# A nanobody on the strands of a fungal cupin

The chemical problem at this site was one of mixed character. Aromatic and aliphatic side chains lay among carboxylates and an amide, on strands that also offered backbone groups for hydrogen bonding. A binder had to cover the nonpolar surface without leaving buried polar groups short of partners.

The target was an (S)-ureidoglycine aminohydrolase cupin domain-containing protein from Aspergillus flavus, and the binder was a 126-residue nanobody, numbered here sequentially along its chain. All structures and binding effects described below were computed, and none was measured.

Target sequence: MSVGFSHHANADKDNAEKPISCDFFRLEKGSPLVHTYMCDEMKIITKGEFQISDETGQTVSAKPGDVFYFPRGTKATYTTESYGVGFYVWLFHSRRSDEC

Starting nanobody: EVQLVESGGGLVQAGDSLRLSCTASGRTSDAYRTAWFRQAPGKEREFVSVIIWRNGYTDYADSVRGRFSISADSAKNTVYLQMNSLKPEDTAVYYCAVGNLPIVRLRPREDDFQHWGQGTQVTVSS

Here is the predicted structure of the unmutated complex.
Amino acid sequence: MSVGFSHHANADKDNAEKPISCDFFRLEKGSPLVHTYMCDEMKIITKGEFQISDETGQTVSAKPGDVFYFPRGTKATYTTESYGVGFYVWLFHSRRSDEC
Amino acid sequence: EVQLVESGGGLVQAGDSLRLSCTASGRTSDAYRTAWFRQAPGKEREFVSVIIWRNGYTDYADSVRGRFSISADSAKNTVYLQMNSLKPEDTAVYYCAVGNLPIVRLRPREDDFQHWGQGTQVTVSS
Repeated sequence: MSVGFSHHANADKDNAEKPISCDFFRLEKGSPLVHTYMCDEMKIITKGEFQISDETGQTVSAKPGDVFYFPRGTKATYTTESYGVGFYVWLFHSRRSDEC
Repeated sequence: EVQLVESGGGLVQAGDSLRLSCTASGRTSDAYRTAWFRQAPGKEREFVSVIIWRNGYTDYADSVRGRFSISADSAKNTVYLQMNSLKPEDTAVYYCAVGNLPIVRLRPREDDFQHWGQGTQVTVSS
């Protein structure tokens, strides 16, 4: 099963100090998606389902309508038994790409 | 292991205030958030309020928003729930719970929390 798609939007020209970015992602059943959050992120699950775990293997189930906050520095692993779609928003500093 | 002790419950009248405390001991360095849940007789346990230690983010169930306030004192490893304008519908056993997972579901569920206190009874009479 394939790994998802992305639709990125960014508002850095309107607010260079604290631009807001957002995107959708989709994950198909298959290999886990591992992601390290370089920025604080908010995410809502819009379709399907995920299992989301931290580095210790502790896991939560995620369903449409669930909203998550991922603090900067979090490493998360996503799996799904079918597919999942999420919409997420983060702050991205274009001048300091290694910082948020 | 983390151990949690709630205190501050009691019998009060409608309109009164109470302040609950949840004091953590043992291995508290892994605690990411502390929440209050409550369970009325014959009902499922429901979310009341949460605070995230890292940034002070707080949230509340709609039924208590504007009346209850959650706060933390990291020096004392204690989280407080200030309950104002109490109603008979607030009668329940109140539990505190600690979640170790840094990933935070807004409107948390019970299974987001790994450690639970024994509860403190709050009874609000008419």

In the starting model, the nanobody's CDR3 ran alongside the target's strand from Asp66 to Phe70, while CDR2 met the target's Tyr69, Pro71 and Arg72. Each mutant was made from the best design so far, called the parent, and compared with it.

## CDR3 across the face of the sheet

I103T was predicted to make binding much weaker. The parent's Ile103 packed against the target's Phe68, Phe70 and Thr74, whereas the threonine mutant could not be placed on the target with confidence. Threonine keeps the branch but is shorter and carries a hydroxyl, probably a poor exchange against aromatic rings.

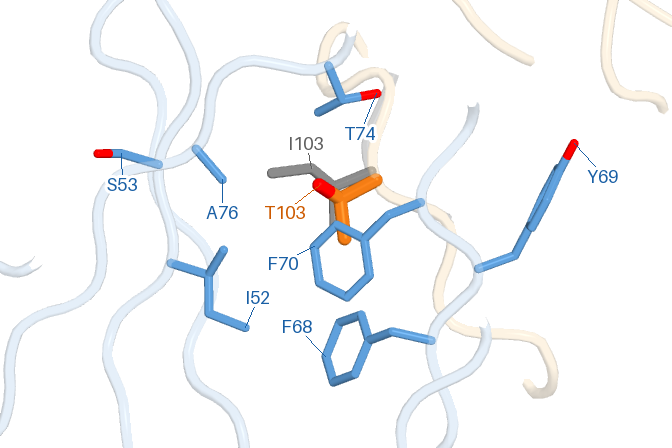
I103T near the target's Phe68, Phe70 and Thr74, with the old side chain gray, the new one orange and target residues blue. Here and below, any dashes link polar atoms that lie close in one sampled model; the text follows the consensus of the predictions, so the two can differ.

The D112Q mutant's modelled grip was far looser than the parent's, and no reliable pose emerged. The binder's Asp112 had only grazed the target's Val60, so the contacts did not explain this. The carboxylate may have helped to hold CDR3 in shape.

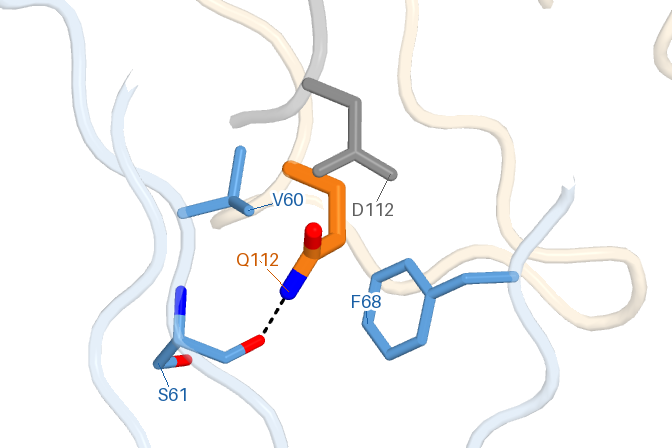
D112Q near the target's Val60, Ser61 and Phe68.

For L101S, predicted binding was higher. Leucine had packed against the target's Asp54, Gln58 and Val60. Serine gave up Val60, stayed against Gln58 and hydrogen bonded to Asp54. A small hydroxyl-bearing residue plausibly suited that carboxylate better than a hydrocarbon did. This mutant became the parent.

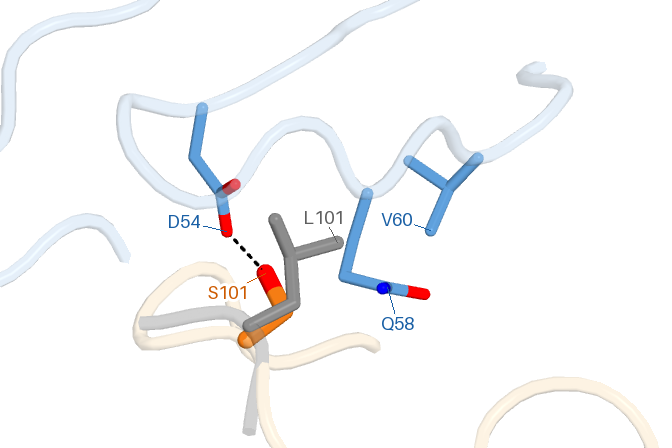
L101S beside the target's Asp54, Gln58 and Val60.

I103S was expected to weaken binding greatly. Isoleucine in this parent lay against the target's Asp54, Phe68, Phe70 and Thr74; serine kept Phe70 and hydrogen bonded to Asp54, but left Phe68 and Thr74. The binder's Arg54 and Asn55 also lost their hydrogen bonds to the target. Taken with threonine, this suggested that a hydroxyl could not replace nonpolar bulk here.

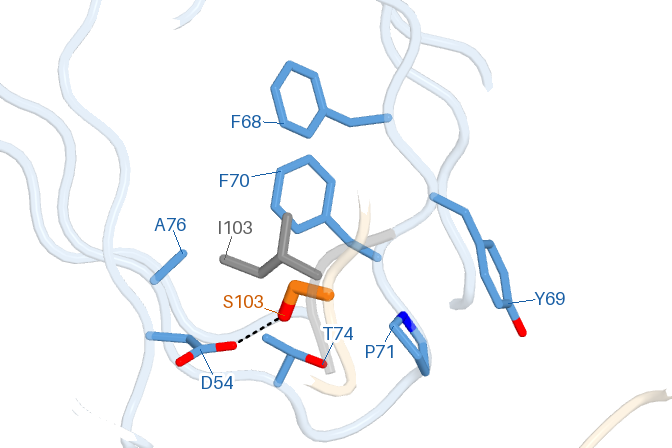
I103S among the target's Asp54, Phe68, Phe70 and Thr74.

The A31I+N100T mutant had a tighter computed grip and became the parent. Position 31, in CDR1, made no steady target contact as either residue. At position 100, asparagine had only brushed the target's Thr56, while threonine hydrogen bonded to the target's Gln58 through both backbone and side chain. That was the visible change, but the mutations came together and neither could be credited alone.

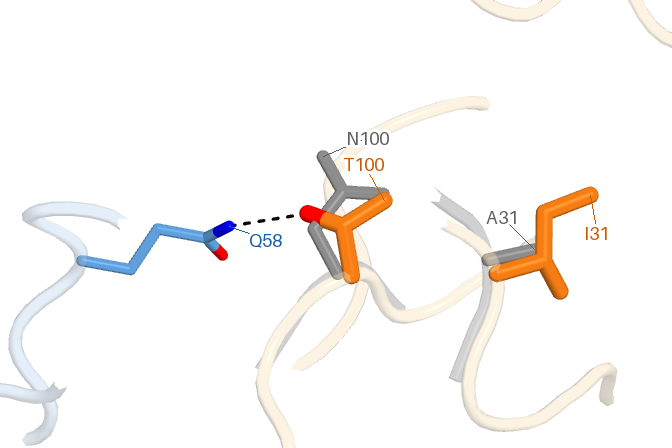
A31I+N100T, shown with the target's Gln58.

## The polar patches and the strand edge

For R105E, predicted binding was far lower. The binder's Arg105 had formed a salt bridge with the target's Asp66, hydrogen bonded to the backbone of Ser61 and packed on Phe68. The glutamate mutant gave no dependable complex. Reversing the charge would put one carboxylate beside another and remove the hydrogen-bond donor, both likely penalties.

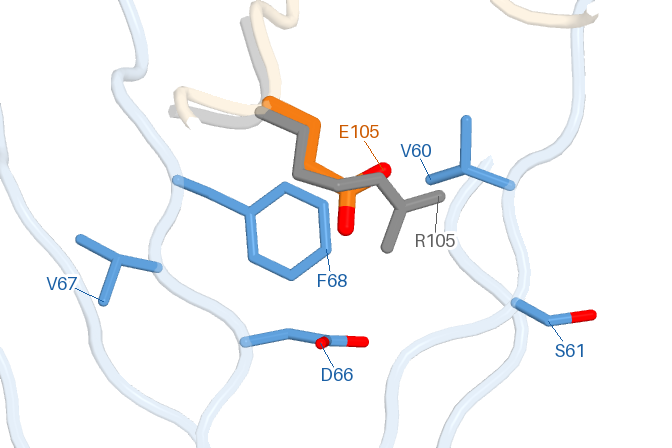
R105E near the target's Ser61, Asp66 and Phe68.

On the prediction for T100L, binding would be about the same, so threonine stayed. Leucine packed against the target's Gln58 instead of hydrogen bonding to it, while the binder's Ser101 gained packing on Gln58 and its Ile103 on the target's Thr74. Either packing may have compensated, or the threonine's hydrogen bonds were worth little.

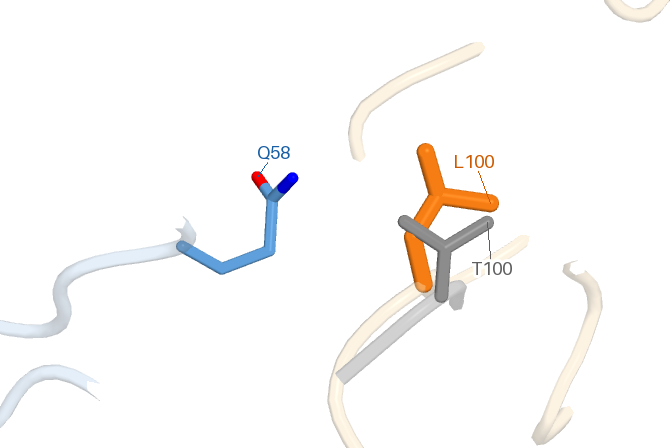
T100L beside the target's Gln58.

The L106D mutant's modelled grip was looser. Leucine had packed on the target's Met42 and Val67 and paired backbone to backbone with Val67. Aspartate kept its Val67 contacts and added a hydrogen bond to that backbone, but lost Met42. Contacts shifted along CDR3 too, with gains and losses at the target's Gln58 and the binder's Ile103 leaving Phe68. A carboxylate was probably a poor substitute on this nonpolar patch.

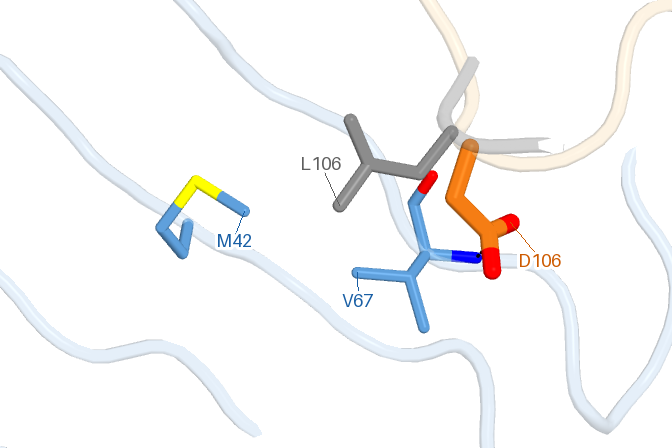
L106D beside the target's Met42 and Val67.

For S101K, computed binding was much lower. Lysine might have paired with the target's Asp54, but it lay against Thr56 and Gln58 instead, and serine's hydrogen bond was gone. The binder's Thr100 and Gln114 lost hydrogen bonds to Gln58, although its Asn55 and Ile103 gained packing. The long side chain apparently overshot the carboxylate and disturbed its neighbors.

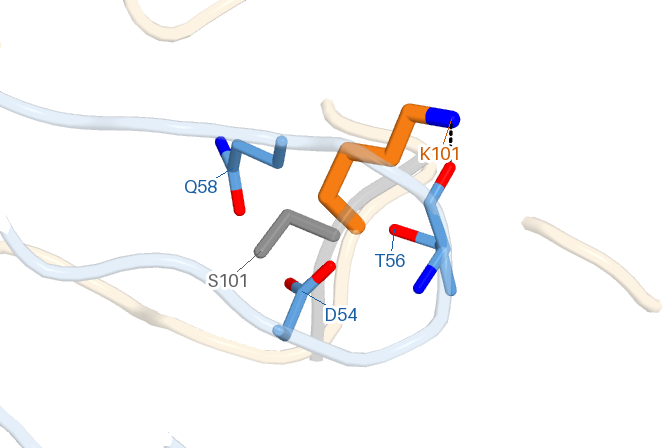
S101K near the target's Asp54, Thr56 and Gln58.

## CDR2 and the stretch from Asp66 to Arg72

R54K was predicted to leave binding essentially unchanged and was not kept. The binder's Arg54 had packed on the target's Pro71, while lysine made only glancing contact with the target's Arg72. That packing seemed to matter little, though both residues were positive and the role of charge went untested.

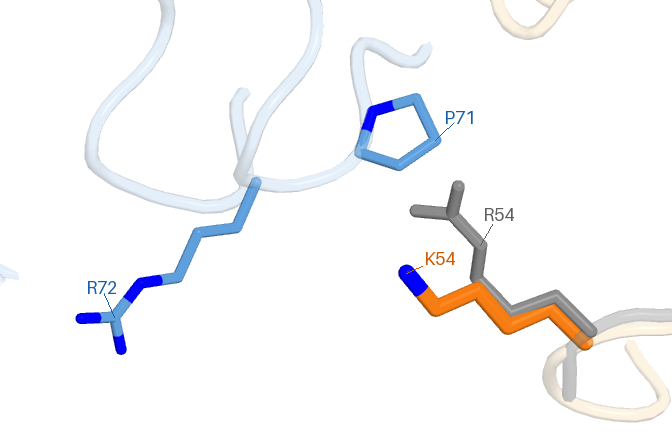
R54K near the target's Pro71 and Arg72.

The L106V mutant's expected grip was looser than the parent's. Valine preserved the backbone pairing and packing with the target's Val67 and picked up Phe68, but no longer reached Met42. Aspartate had lost the same contact, which suggested that leucine's reach mattered as well as its nonpolar character.

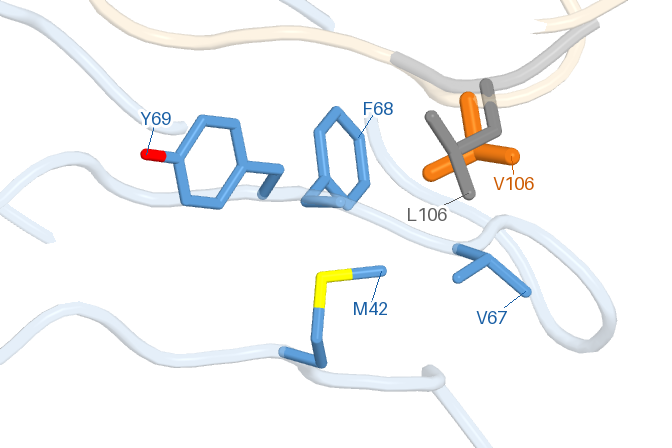
L106V among the target's Met42, Val67 and Phe68.

For R105V, predicted binding was far lower. Valine still packed on the target's Phe68, but could supply neither the salt bridge to Asp66 nor the hydrogen bond to the Ser61 backbone. The binder's Ile103 also came away from Phe68. Since valine is neutral, charge repulsion could not be the whole story at this position; arginine's polar contacts appeared to be needed.

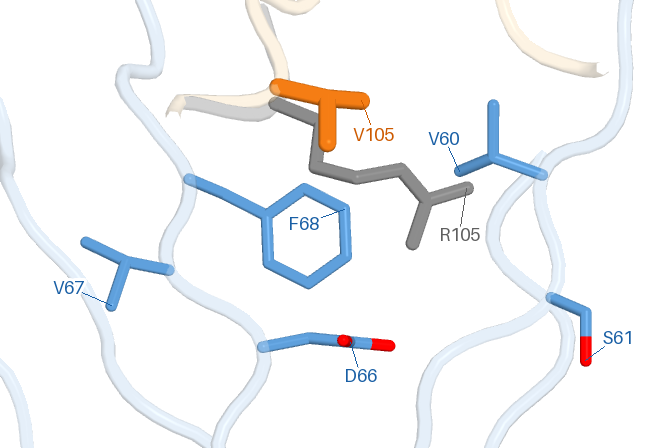
R105V near the target's Ser61, Asp66 and Phe68.

## The CDR3 core and its flanks

F113M was predicted to make binding stronger, and it was carried forward. Neither side chain made steady contact with the target. Elsewhere, the binder's Asn55 gained packing on the target's Tyr69 and its Ile103 on the target's Ile52 and Ser53, while its Arg109 lost a salt bridge to Asp66. Flexible methionine may have let the loop settle differently, but the same packing gains had appeared with S101K, so they were an incomplete explanation.

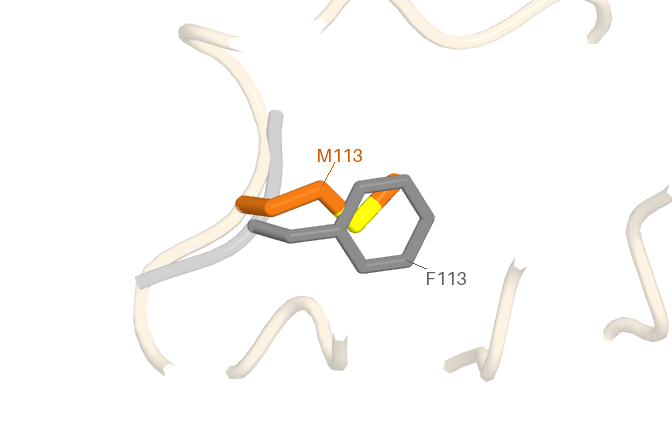
F113M, with no target residue close enough to be drawn.

The R105W mutant's computed grip was far looser, and its position on the target was uncertain. Arginine had lain against the target's Asp66 and Phe68 while holding its salt bridge and its hydrogen bond to the Ser61 backbone. Tryptophan offered a broad ring and a donor, but presumably could not imitate a flexible chain ending in a positive charge.

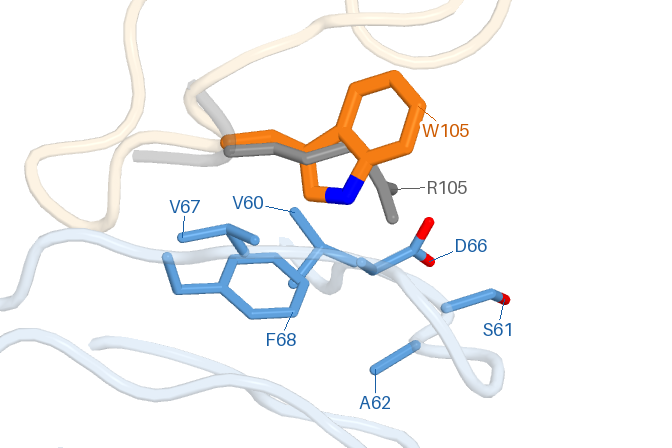
R105W near the target's Ser61, Asp66 and Phe68.

For S101Y, modelled binding was much lower. Tyrosine hydrogen bonded to the target's Gln58 and packed on Gln58 and Val60, but lost serine's bond to Asp54. The binder's Gln114 lost its packing on Gln58, even as its Arg54 returned to Pro71 and its Arg109 to Asp66. With leucine, lysine and tyrosine all ranked below serine, the position seemed to favor a short donor close to the backbone.

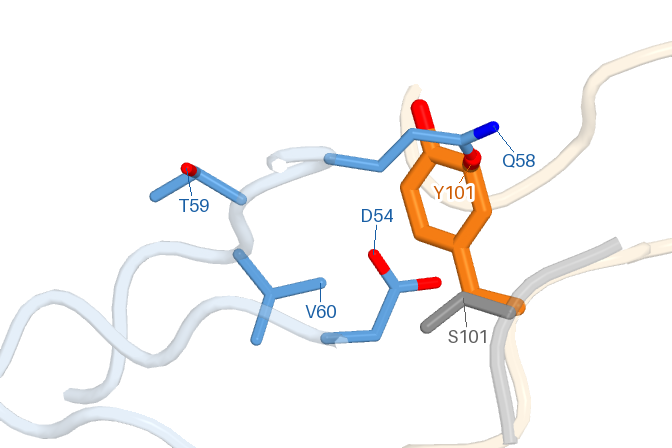
S101Y among the target's Asp54, Gln58 and Val60.

V104I was expected to strengthen binding and gave the next parent. Isoleucine kept valine's backbone pairing and packing with the target's Tyr69 and extended to Pro71. The binder's Arg54 also regained its hydrogen bond to the backbone of the target's Arg72. The extra methylene probably covered more nonpolar surface while preserving the beta branch that suits a strand.

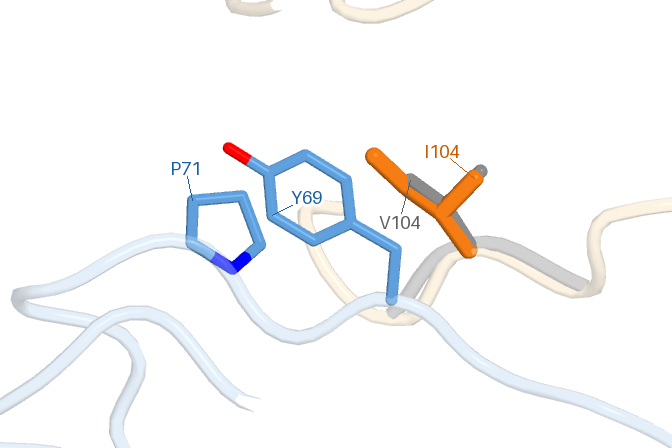
V104I against the target's Tyr69 and Pro71.

The D112W mutant's predicted grip was far looser, with no trustworthy pose. Aspartate again had only a marginal contact with the target's Val60, too little to account for the loss. Because both a modest amide and a large aromatic had fared badly, a structural role for the carboxylate seemed plausible, though it was not demonstrated.

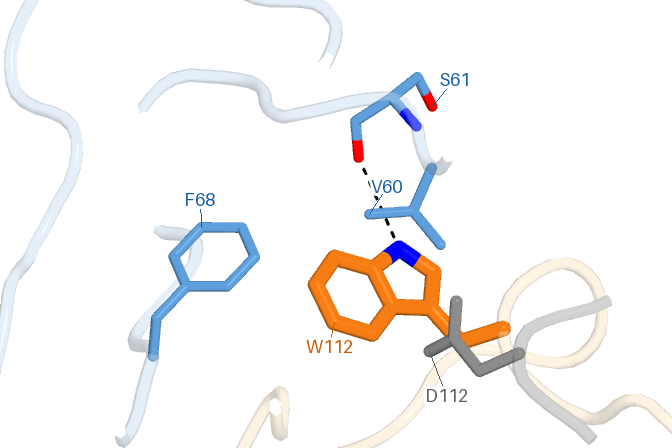
D112W near the target's Val60, Ser61 and Phe68.

For R105Y, computed binding was far lower, and the model did not settle on a convincing complex. Tyrosine could in principle have packed on the target's Phe68 and donated a hydrogen bond to the Ser61 backbone, as arginine did, but it could not form the salt bridge with Asp66. Like every other replacement tried here, it lacked a positive charge.

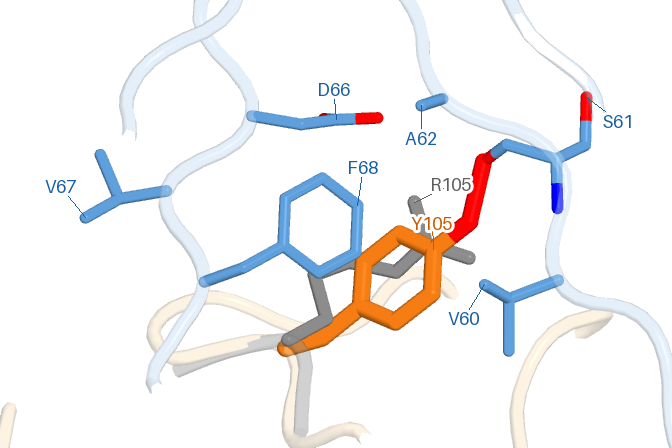
R105Y near the target's Ser61, Asp66 and Phe68.

## The assembled interface

The best design overall carried A31I+N100T+L101S+V104I+F113M. It was predicted to bind far better than the starting nanobody, and its interface was modelled with confidence.

Final nanobody: EVQLVESGGGLVQAGDSLRLSCTASGRTSDIYRTAWFRQAPGKEREFVSVIIWRNGYTDYADSVRGRFSISADSAKNTVYLQMNSLKPEDTAVYYCAVGTSPIIRLRPREDDMQHWGQGTQVTVSS

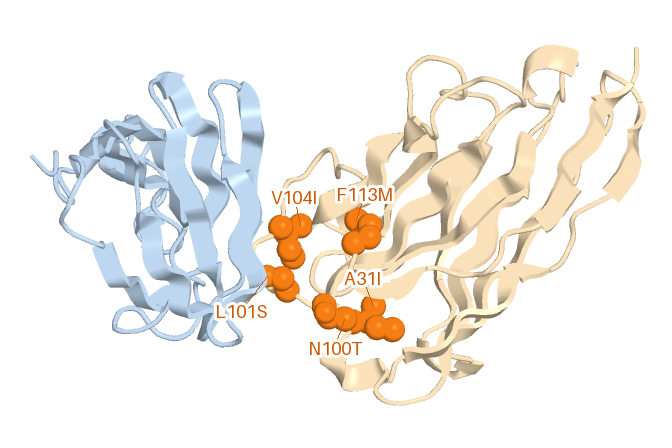
The whole final complex, with the target pale blue, the binder pale orange and side chains that differ from the start as orange spheres.

## What this target wants

The predictions favored an interface carried by binder residues 101 to 106, with positions 104 and 106 pairing through their backbones with the target's Tyr69 and Val67. The preferred side chains were a small serine at 101 for the target's Asp54, isoleucine at 103 against Phe68 and Phe70, isoleucine at 104 over Tyr69 and Pro71, arginine at 105 for Asp66 and the Ser61 backbone, and leucine at 106 to reach Met42.

Around that core, the models tolerated threonine or leucine at binder position 100 and arginine or lysine at 54. They also favored Asp112 and Met113 in the binder, although neither made substantial contact with the target.

The predictions argued against long or bulky residues at binder position 101, small polar ones at 103, neutral or acidic ones at 105, shorter or acidic ones at 106, and glutamine or tryptophan at 112. A new hydrogen bond was not enough when it came at the cost of well-fitted packing or a better-placed polar contact.